# Substitutions in an antibody against a VbhA domain protein

The target is a bacterial antitoxin VbhA domain-containing protein: MGIKNDIEKFASDHKIALRDYQKSNLRNIEREYDGGKIDKDGVVNKVAFELKKEGRLLSSGEMRELKGKLH

The starting antibody Fv, with VH and VL each numbered sequentially: VH: EVQLQQSGPDLVKPGASVKISCKTSGYTFTDYSMHWVKQSHGKSLEWIGGIYPGNGKASYNQKFKDKATMTVDKSSSTGYMELRSLTSEDSAVYYCTRMELLPDFTIAFDYWGQGTLVTVSS VL: DIQMTQTTSSLSASLGDRVTITCSASQGISSDLNWYQQKPDGTVKLLIYYAKYLASGVPSRFSGSGSGTDYSLTISNLEPEDIATYYCQQTNSFPLTFGGGTKLEIK

Structure prediction before any mutation:
């Protein structure tokens, strides 16, 4: 499973409802990661920014949890 | 240089509302969430909530969600916090502050406004 | 909610002293702990982030340490400008919470 599925499971576990545009942006993040443009830290930072757009701030603990869930 | 300049002190009556402003400069307003902190009796600090200026979406400490409303005006790079149904327990100094993301997923309040004293008097 | 406790509410020390302020969390916070300085005029600034790193422009006489639930801020060679109240803050989970503060006075 790709990292988009990992991110979506993290969101589900934290009861975060993803908008359609965010799901589309997660696909772009996955392409960048699979293509080697960003590492796991870069993925977490981009996801944190996506969630901030809908008012969901991630704590330091949540960001590290997300990183630990990325395959 | 990053600056957060808050509105001056307010003396208000119980039951009224007050709106505090926080004008920012020296950074791109929409790149950072703005947060509000209450300081009661010159000692206790409590996080009220944070707002993302890019779209005005906010997250509140549950304790304050029925008391405080945060808004932003992107065109003036200014954040606002309105406190409603004021009581003597709302008398405090209120700070606006900027949240920064630092290495190792660290979040911190790196720049603070000067504080706004709100006094609720009968 | 994670409760942050600073058991010493005020302390006095002499210029040149080494001062340690402590802070404890009600559960492990994985070093997600910041220290803030509030001057008597109300000005607040970030001193330490992630338990041990100095914020920009902070003198090297400040240092932070700790892990798990127990953290400390140390000021070596105390100077007059260090008169302030010091607050710890956890950022491991929301709501973000602060310690009750430690007021430092110079004899």
């Amino acid at each position: 499973m790709g990292i988009k599925n990992d991110i979506e499971k993290f969101a589900s576990d934290h009861k975060i409802a993803l908008r359609d545009y965010q799901k589309s942006n997660l696909r772009n993040i996955e392409r960048e990661y699979d293509g080697g443009k960003i590492d796991k830290d870069g993925v977490v930072n981009k996801v944190a920014f996506e969630l901030k757009k809908e008012g969901r701030l991630l704590s330091s603990g949540e960001m590290r949890e997300l990183k630990g869930k990325l395959h | 240089e990053v600056q957060l300049q808050q509105s001056g002190p307010d003396l208000v009556k119980p039951g009224a509302s007050v709106k505090i402003s926080c004008k920012t400069s020296g950074y791109t307003f929409t790149d950072y969430s703005m947060h509000w902190v209450k300081q009661s009796h010159g000692k206790s600090l409590e996080w009220i909530g944070g707002i993302y200026p890019g779209n005005g979406k906010a997250s509140y400490n549950q304790k304050f969600k029925d008391k405080a409303t945060m808004t932003v005006d992107k065109s003036s790079s200014t954040g606002y916090m309105e406190l409603r149904s004021l009581t003597s327990e709302d008398s405090a100094v209120y700070y606006c502050t900027r949240m920064e993301l630092l290495p190792d997923f660290t979040i911190a309040f790196d720049y603070w406004g000067q504080g706004t004293l709100v006094t609720v008097s009968s | 909610d994670i409760q942050m406790t600073q058991t010493t509410s005020s302390l006095s020390a002499s210029l040149g002293d080494r001062v340690t302020i402590t802070c404890s969390a009600s559960q492990g916070i994985s070093s997600d702990l910041n220290w803030y300085q509030q001057k008597p005029d109300g000005t607040v600034k970030l001193l330490i982030y992630y338990a041990k790193y100095l914020a920009s422009g902070v003198p090297s006489r400040f240092s932070g340490s700790g892990s798990g639930t127990d953290y400390s801020l140390t000021i070596s060679n105390l100077e007059p400008e260090d008169i302030a109240t010091y607050y710890c803050q956890q950022t491991n989970s929301f709501p973000l919470t602060f310690g009750g503060g430690t007021k430092l006075e110079i004899k």

All structures and binding outcomes here are computed predictions, and none has been checked by experiment.

## Mutant 1

How does the starting design respond to VH F105→L in CDR-H3, with VL N92→Y and F94→Y in CDR-L3?

Result: The modelled interaction gets stronger, and this mutant becomes the incumbent. VH L105 fills the same site as phenylalanine, among target D41, V44, M63, R64 and K67. VL Y92 keeps its backbone hydrogen bonds to target S59 and G61 and now also rests against G61, while VL Y94 still covers target L57 to S59. Elsewhere, VH K57 gains a salt bridge to target E54 and VH T106 a hydrogen bond to target R64. No single substitution can take the credit.

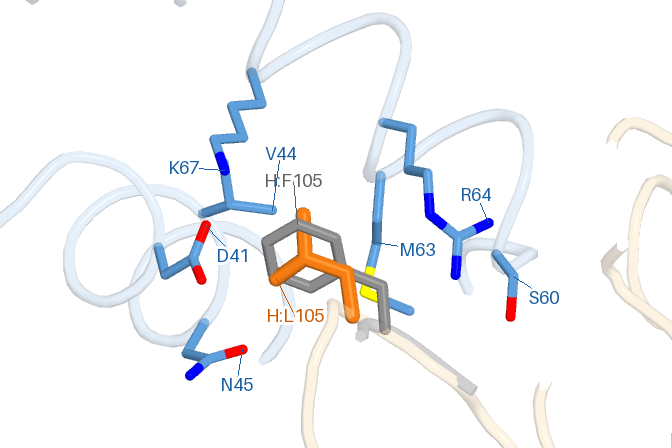
VH F105→L among target D41, V44, M63, R64 and K67, with the old side chain gray, the new one orange and target residues blue. In every panel, a dashed line is a polar contact in that particular model; some don't hold up in repeat predictions, and the text doesn't count them.

## Mutant 2

What follows from VH Y52→F and S59→T in CDR-H2, VH T106→Y, and VL D32→E in CDR-L1?

Result: The mutant ranks far worse than the incumbent. It cannot be placed reliably on the target, so only the old contacts offer clues. VH Y52 lay against target F49, K52 and K53, and VH S59 against target L57. VH T106 and VL D32 both engaged target R64, where longer side chains may be hard to fit.

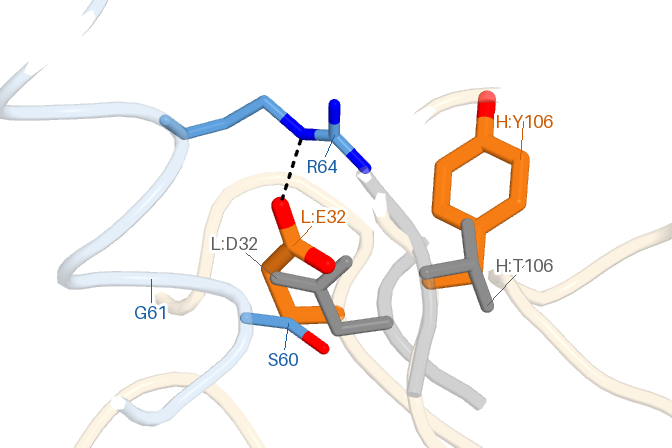
VL D32→E and VH T106→Y beside target S60, G61 and R64.

## Mutant 3

What happens when CDR-H3 takes VH T106→E and I107→G?

Result: By the score this pair is greatly inferior, and no dependable binding position emerges. VH T106 hydrogen-bonded to target R64, while VH I107 touched target S59 and bonded through its backbone to S60. Glutamate might seem to suit an arginine, but glycine removes a side chain and may loosen the loop.

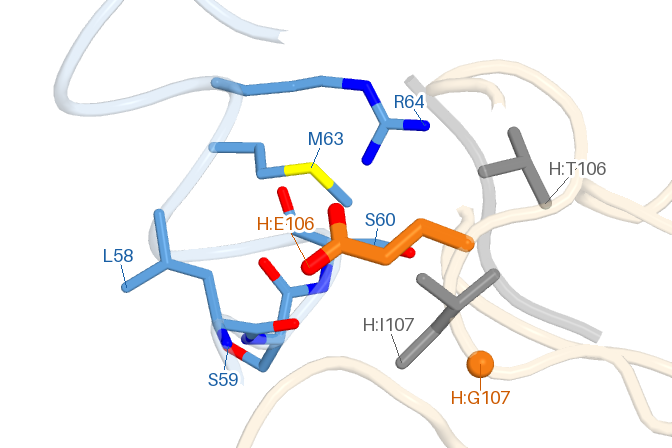
VH I107→G and T106→E, overlaid on the incumbent's pose near target S59, S60 and R64.

## Mutant 4

How do VH D104→N and L105→F compare with the incumbent?

Result: The two designs rank about level, and the incumbent stays. Asparagine removes a negative charge near target D41 and keeps the backbone hydrogen bond to target R64. VH F105 reproduces the leucine's contacts, suggesting that this site accepts either hydrophobic shape. A few neighboring contacts fade without a net penalty.

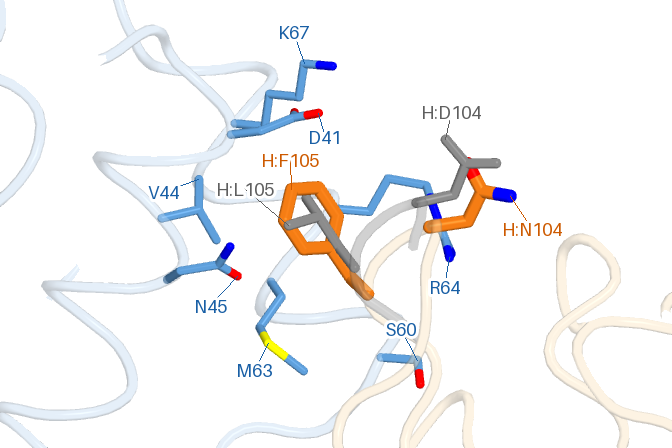
VH L105→F and D104→N near target D41, V44, M63 and R64.

## Mutant 5

What is the effect of VH D104→P, L105→F and T106→V, together with VL Y94→F?

Result: The modelled interaction gets weaker. VH P104 and V106 lose the hydrogen bonds these positions made to target R64, and the backbone bond of VH 105 shifts from target S60 to R64. VL F94 keeps the tyrosine's contacts. Since VH F105 was tolerated in mutant 4, a plausible suspect is proline, which constrains the backbone.

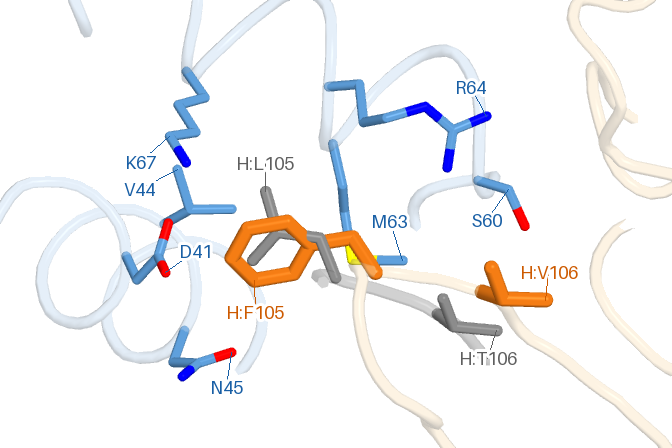
VH L105→F and T106→V with target V44, S60, M63 and R64.

## Mutant 6

How does VH S33→Y in CDR-H1 fare alongside VH L101→I in CDR-H3?

Result: It ranks much worse. Serine only grazed target K52 and L57, whereas tyrosine presses on both and hydrogen-bonds to the K52 backbone. However, VH I101 keeps target M63 but loses N45, and VH L105 loses its bond to target S60. The larger ring or the altered branching may displace CDR-H3.

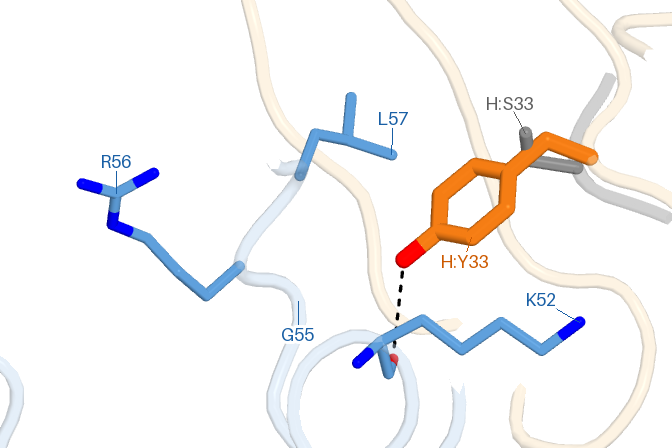
VH S33→Y next to target K52 and L57.

## Mutant 7

What comes of VH K57→R in CDR-H2 and VH L105→M?

Result: This mutant is inferior by the score. VH R57 preserves the salt bridge to target E54 and reaches G55, but brings its positive charge near target R19. VH M105 keeps most of the leucine's contacts, though not target K67. Either repulsion or a less complete fit could be responsible.

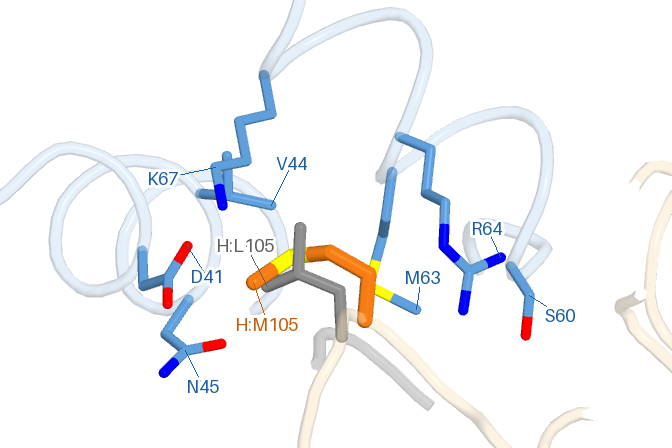
VH L105→M among target D41, V44, M63, R64 and K67.

## Mutant 8

Where do VH Y52→F and L105→F, with VL T91→I and S93→P in CDR-L3, leave the design?

Result: It ranks far worse, with no trustworthy model of the complex. VL T91 made two hydrogen bonds to target S60, and isoleucine lacks its hydroxyl. VL S93 only brushed target S59, but proline could distort the loop holding that segment. VH Y52→F also appeared in mutant 2, which casts suspicion on it without isolating it.

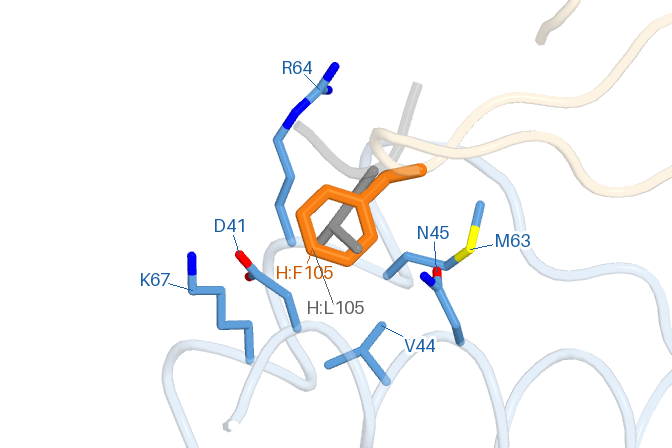
VH L105→F with target D41, V44, M63, R64 and K67.

## Mutant 9

What do VH S33→T in CDR-H1 and VH M99→E in CDR-H3 do?

Result: The modelled interaction strengthens, making this the new incumbent. VH T33 turns glancing contacts into a hydrogen bond with target K52 and a snug contact with L57. VH M99 had no consistent partner, but glutamate forms a salt bridge with that same lysine. Together they plausibly satisfy its charged tip, although the bridge from VH K57 to target E54 disappears.

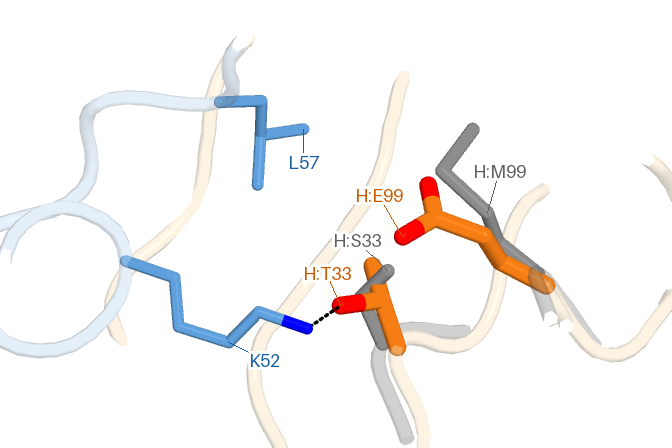
VH S33→T and M99→E beside target K52 and L57.

## Mutant 10

How does the design take VL Y50→F in CDR-L2 and VL Y92→H in CDR-L3?

Result: The rank is essentially unchanged, so the incumbent is retained. VL F50 still leans on target R64, and VL H92 keeps both backbone hydrogen bonds and the contact with target G61. Neither tyrosine hydroxyl appears necessary.

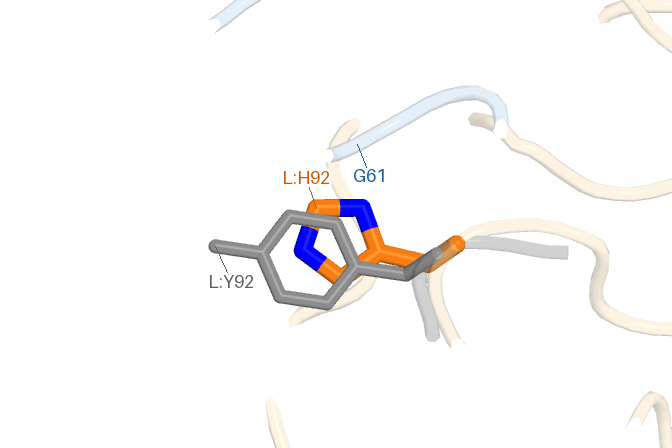
VL Y92→H next to target G61.

## Mutant 11

What is predicted for VH A58→L, S59→D and D104→T, plus VL Y94→F?

Result: A much weaker modelled interaction. VH L58 remains marginal at target G55, and VL F94 keeps its contacts. VH D59 puts a charge against hydrophobic target L57, a likely mismatch, while VH T104 loses the backbone bond to target R64. The links from VH E99 to target K52 and from VH L105 to target S60 also break.

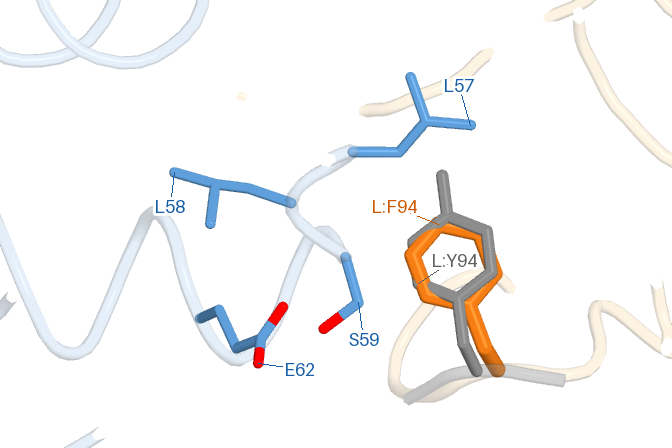
VL Y94→F along target L57, L58 and S59.

## Mutant 12

How do VL T91→V and Y94→R in CDR-L3 perform?

Result: They rank worse than the incumbent. Valine keeps the backbone bond to target S60 but loses the second hydrogen bond. VL R94 gains a salt bridge to target E62 and a hydrogen bond to the L57 backbone, yet approaches positive target R56 and gives up the ring's cover of L57 to S59. That stretch seems to prefer an aromatic partner.

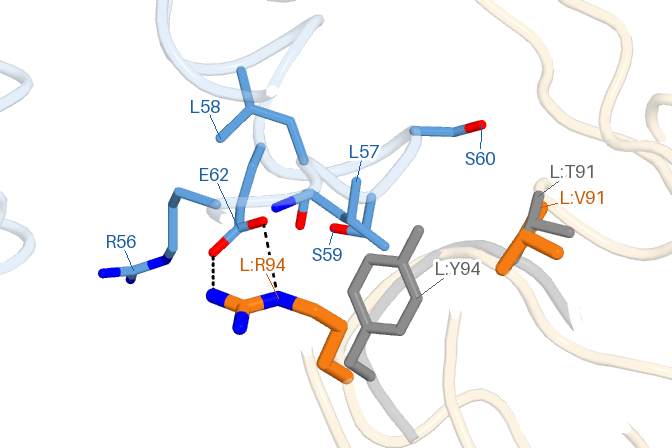
VL Y94→R and T91→V near target R56, L57, S60 and E62.

## Mutant 13

What happens with VH Y52→R and K57→S in CDR-H2, and VL S93→G?

Result: The mutant is far inferior by the score, and its placement is uncertain. Arginine replaces a ring that lay against target F49, K52 and K53, so repulsion from the two lysines is plausible. Serine is probably too short to keep the contact of VH K57 with target E54, and glycine may make CDR-L3 floppier.

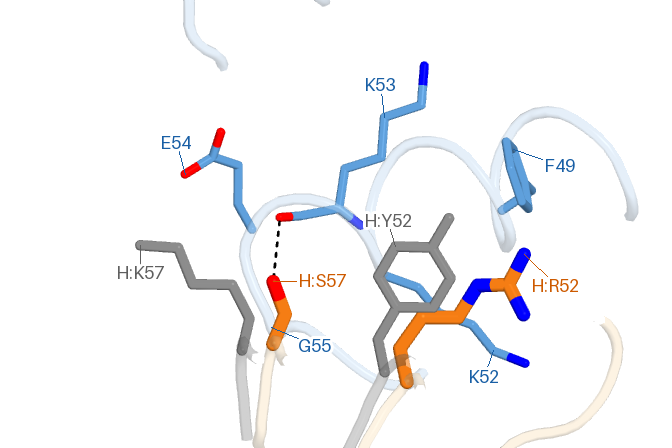
VH Y52→R and K57→S beside target F49, K52, K53 and E54.

## Mutant 14

What do VH A58→G and S59→L in CDR-H2 yield with VH I107→P in CDR-H3?

Result: The modelled interaction weakens. VH G58 loses a faint contact with target G55, and VH L59 still meets target L57. VH P107 touches target S60 and M63 but loses the backbone hydrogen bond to S60, consistent with proline having no amide hydrogen. VH L105 also loses its bond to that serine, and VH E99 its salt bridge. New CDR-H2 contacts apparently fail to compensate.

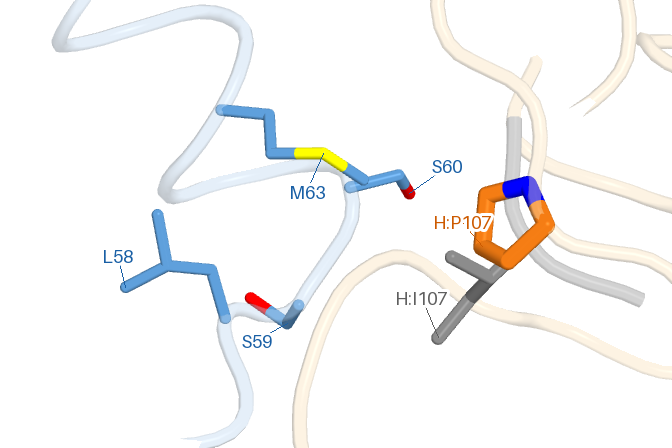
VH I107→P near target S59, S60 and M63.

## Mutant 15

How do VH T106→Q and VL T91→A affect the ranking?

Result: They leave it about the same, and the incumbent stands. Glutamine gives up the hydrogen bond to target R64, and other contacts with that arginine fade too. Alanine keeps only the backbone bond to target S60. The VL T91 hydroxyl therefore looks dispensable, and its loss alone is unlikely to explain mutants 8 and 12.

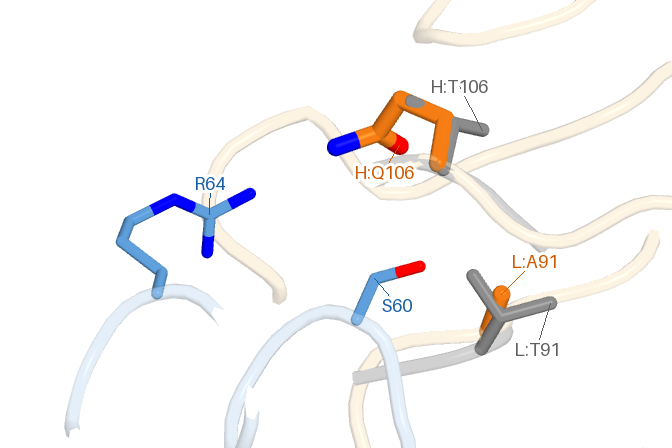
VL T91→A and VH T106→Q beside target S60 and R64.

## Mutant 16

What follows from VH A58→G and S59→A in CDR-H2?

Result: This mutant is on a par with the incumbent and is not carried forward. VH G58 still skims target G55, and alanine meets target L57 as serine did. VH K57 regains its salt bridge to target E54 but nears target R19. This tolerance of VH G58 points to the other two substitutions in mutant 14.

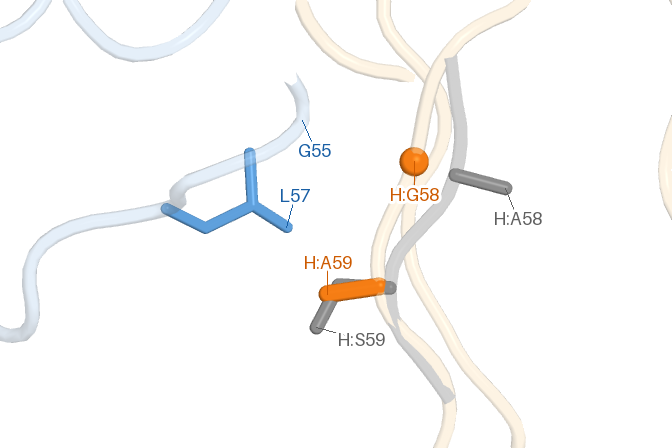
VH S59→A and A58→G next to target G55 and L57.

## Mutant 17

What is the outcome of VH G50→Y in CDR-H2, with VH E99→R and L101→I?

Result: The modelled interaction becomes far weaker. Glycine hardly reached target L57, whereas tyrosine lies against it and hydrogen-bonds to the target backbone at G55 and L57. VH R99 trades the salt bridge to target K52 for contacts with L57 and L58, and VH T33 loses its bond to that lysine. VH I101 again loses target N45. Crowding and a positive charge near target K52 may outweigh the new contacts.

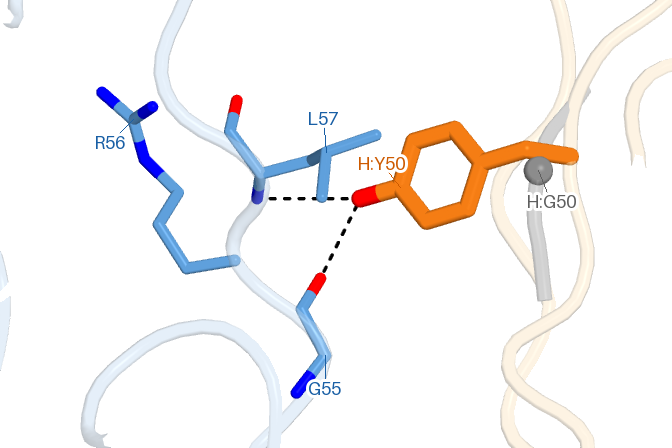
VH G50→Y beside target G55, R56 and L57.

## Mutant 18

How does VH L102→Y, L105→F and T106→I in CDR-H3 fare with VL Y50→R?

Result: The mutant ranks better and replaces the incumbent, though the contacts do not explain why. VH Y102, like the leucine before it, has no consistent target partner, and VH F105 keeps the same contacts. VH I106 loses the hydrogen bond to target R64, VL R50 swaps a ring contact for a positive charge near that arginine, and the VH E99 salt bridge disappears. An effect on loop shape is possible.

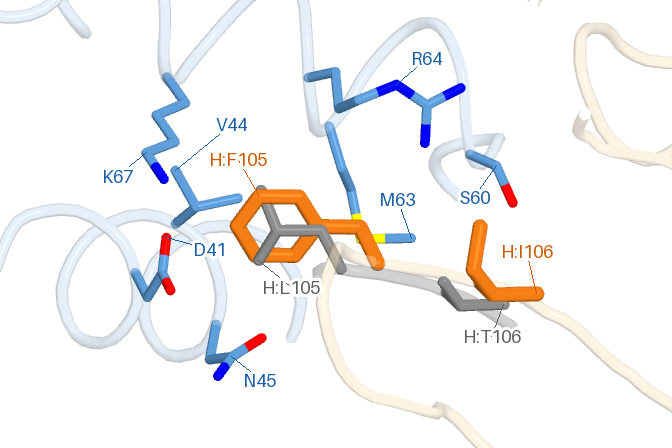
VH L105→F and T106→I with target V44, S60, M63, R64 and K67.

## What the predictions favor

Mutant 18 is the best design overall: VH: EVQLQQSGPDLVKPGASVKISCKTSGYTFTDYTMHWVKQSHGKSLEWIGGIYPGNGKASYNQKFKDKATMTVDKSSSTGYMELRSLTSEDSAVYYCTREELYPDFIIAFDYWGQGTLVTVSS VL: DIQMTQTTSSLSASLGDRVTITCSASQGISSDLNWYQQKPDGTVKLLIYRAKYLASGVPSRFSGSGSGTDYSLTISNLEPEDIATYYCQQTYSYPLTFGGGTKLEIK

It ranks far better than the start and has a confidently predicted interface. It carries VH S33→T, M99→E, L102→Y and T106→I, and VL Y50→R, N92→Y and F94→Y, with VH 105 back at phenylalanine.

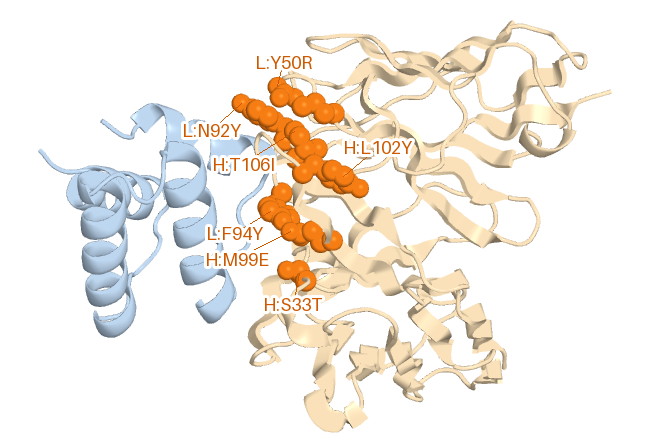
The whole final complex, with the target pale blue, the binder pale orange and side chains that differ from the start as orange spheres.

The predictions favor phenylalanine or leucine at VH 105, against target V44, M63 and their neighbors. They also favor backbone hydrogen bonds to target S59 to G61, made by VH 105 and 107 and VL 91 and 92. Every mutant seen to lose the bond from VH 105 to target S60 ranks worse. An aromatic ring suits VL 94, over target L57 to S59, and VL D32 supplies a salt bridge to target R64.

Around target K52, the preferred set is tyrosine at VH 52, threonine at VH 33 and glutamate at VH 99, although the glutamate's salt bridge does not persist in the final model. A small, uncharged side chain suits VH 59, beside target L57.

The changes to avoid are replacing VH Y52, putting a large ring at VH 33 or 50, isoleucine at VH 101, and proline or glycine at the contacting positions of CDR-H3 and CDR-L3. Each came with other substitutions, so these cautions are inferences. Added hydrogen bonds or salt bridges do not by themselves ensure stronger predicted binding.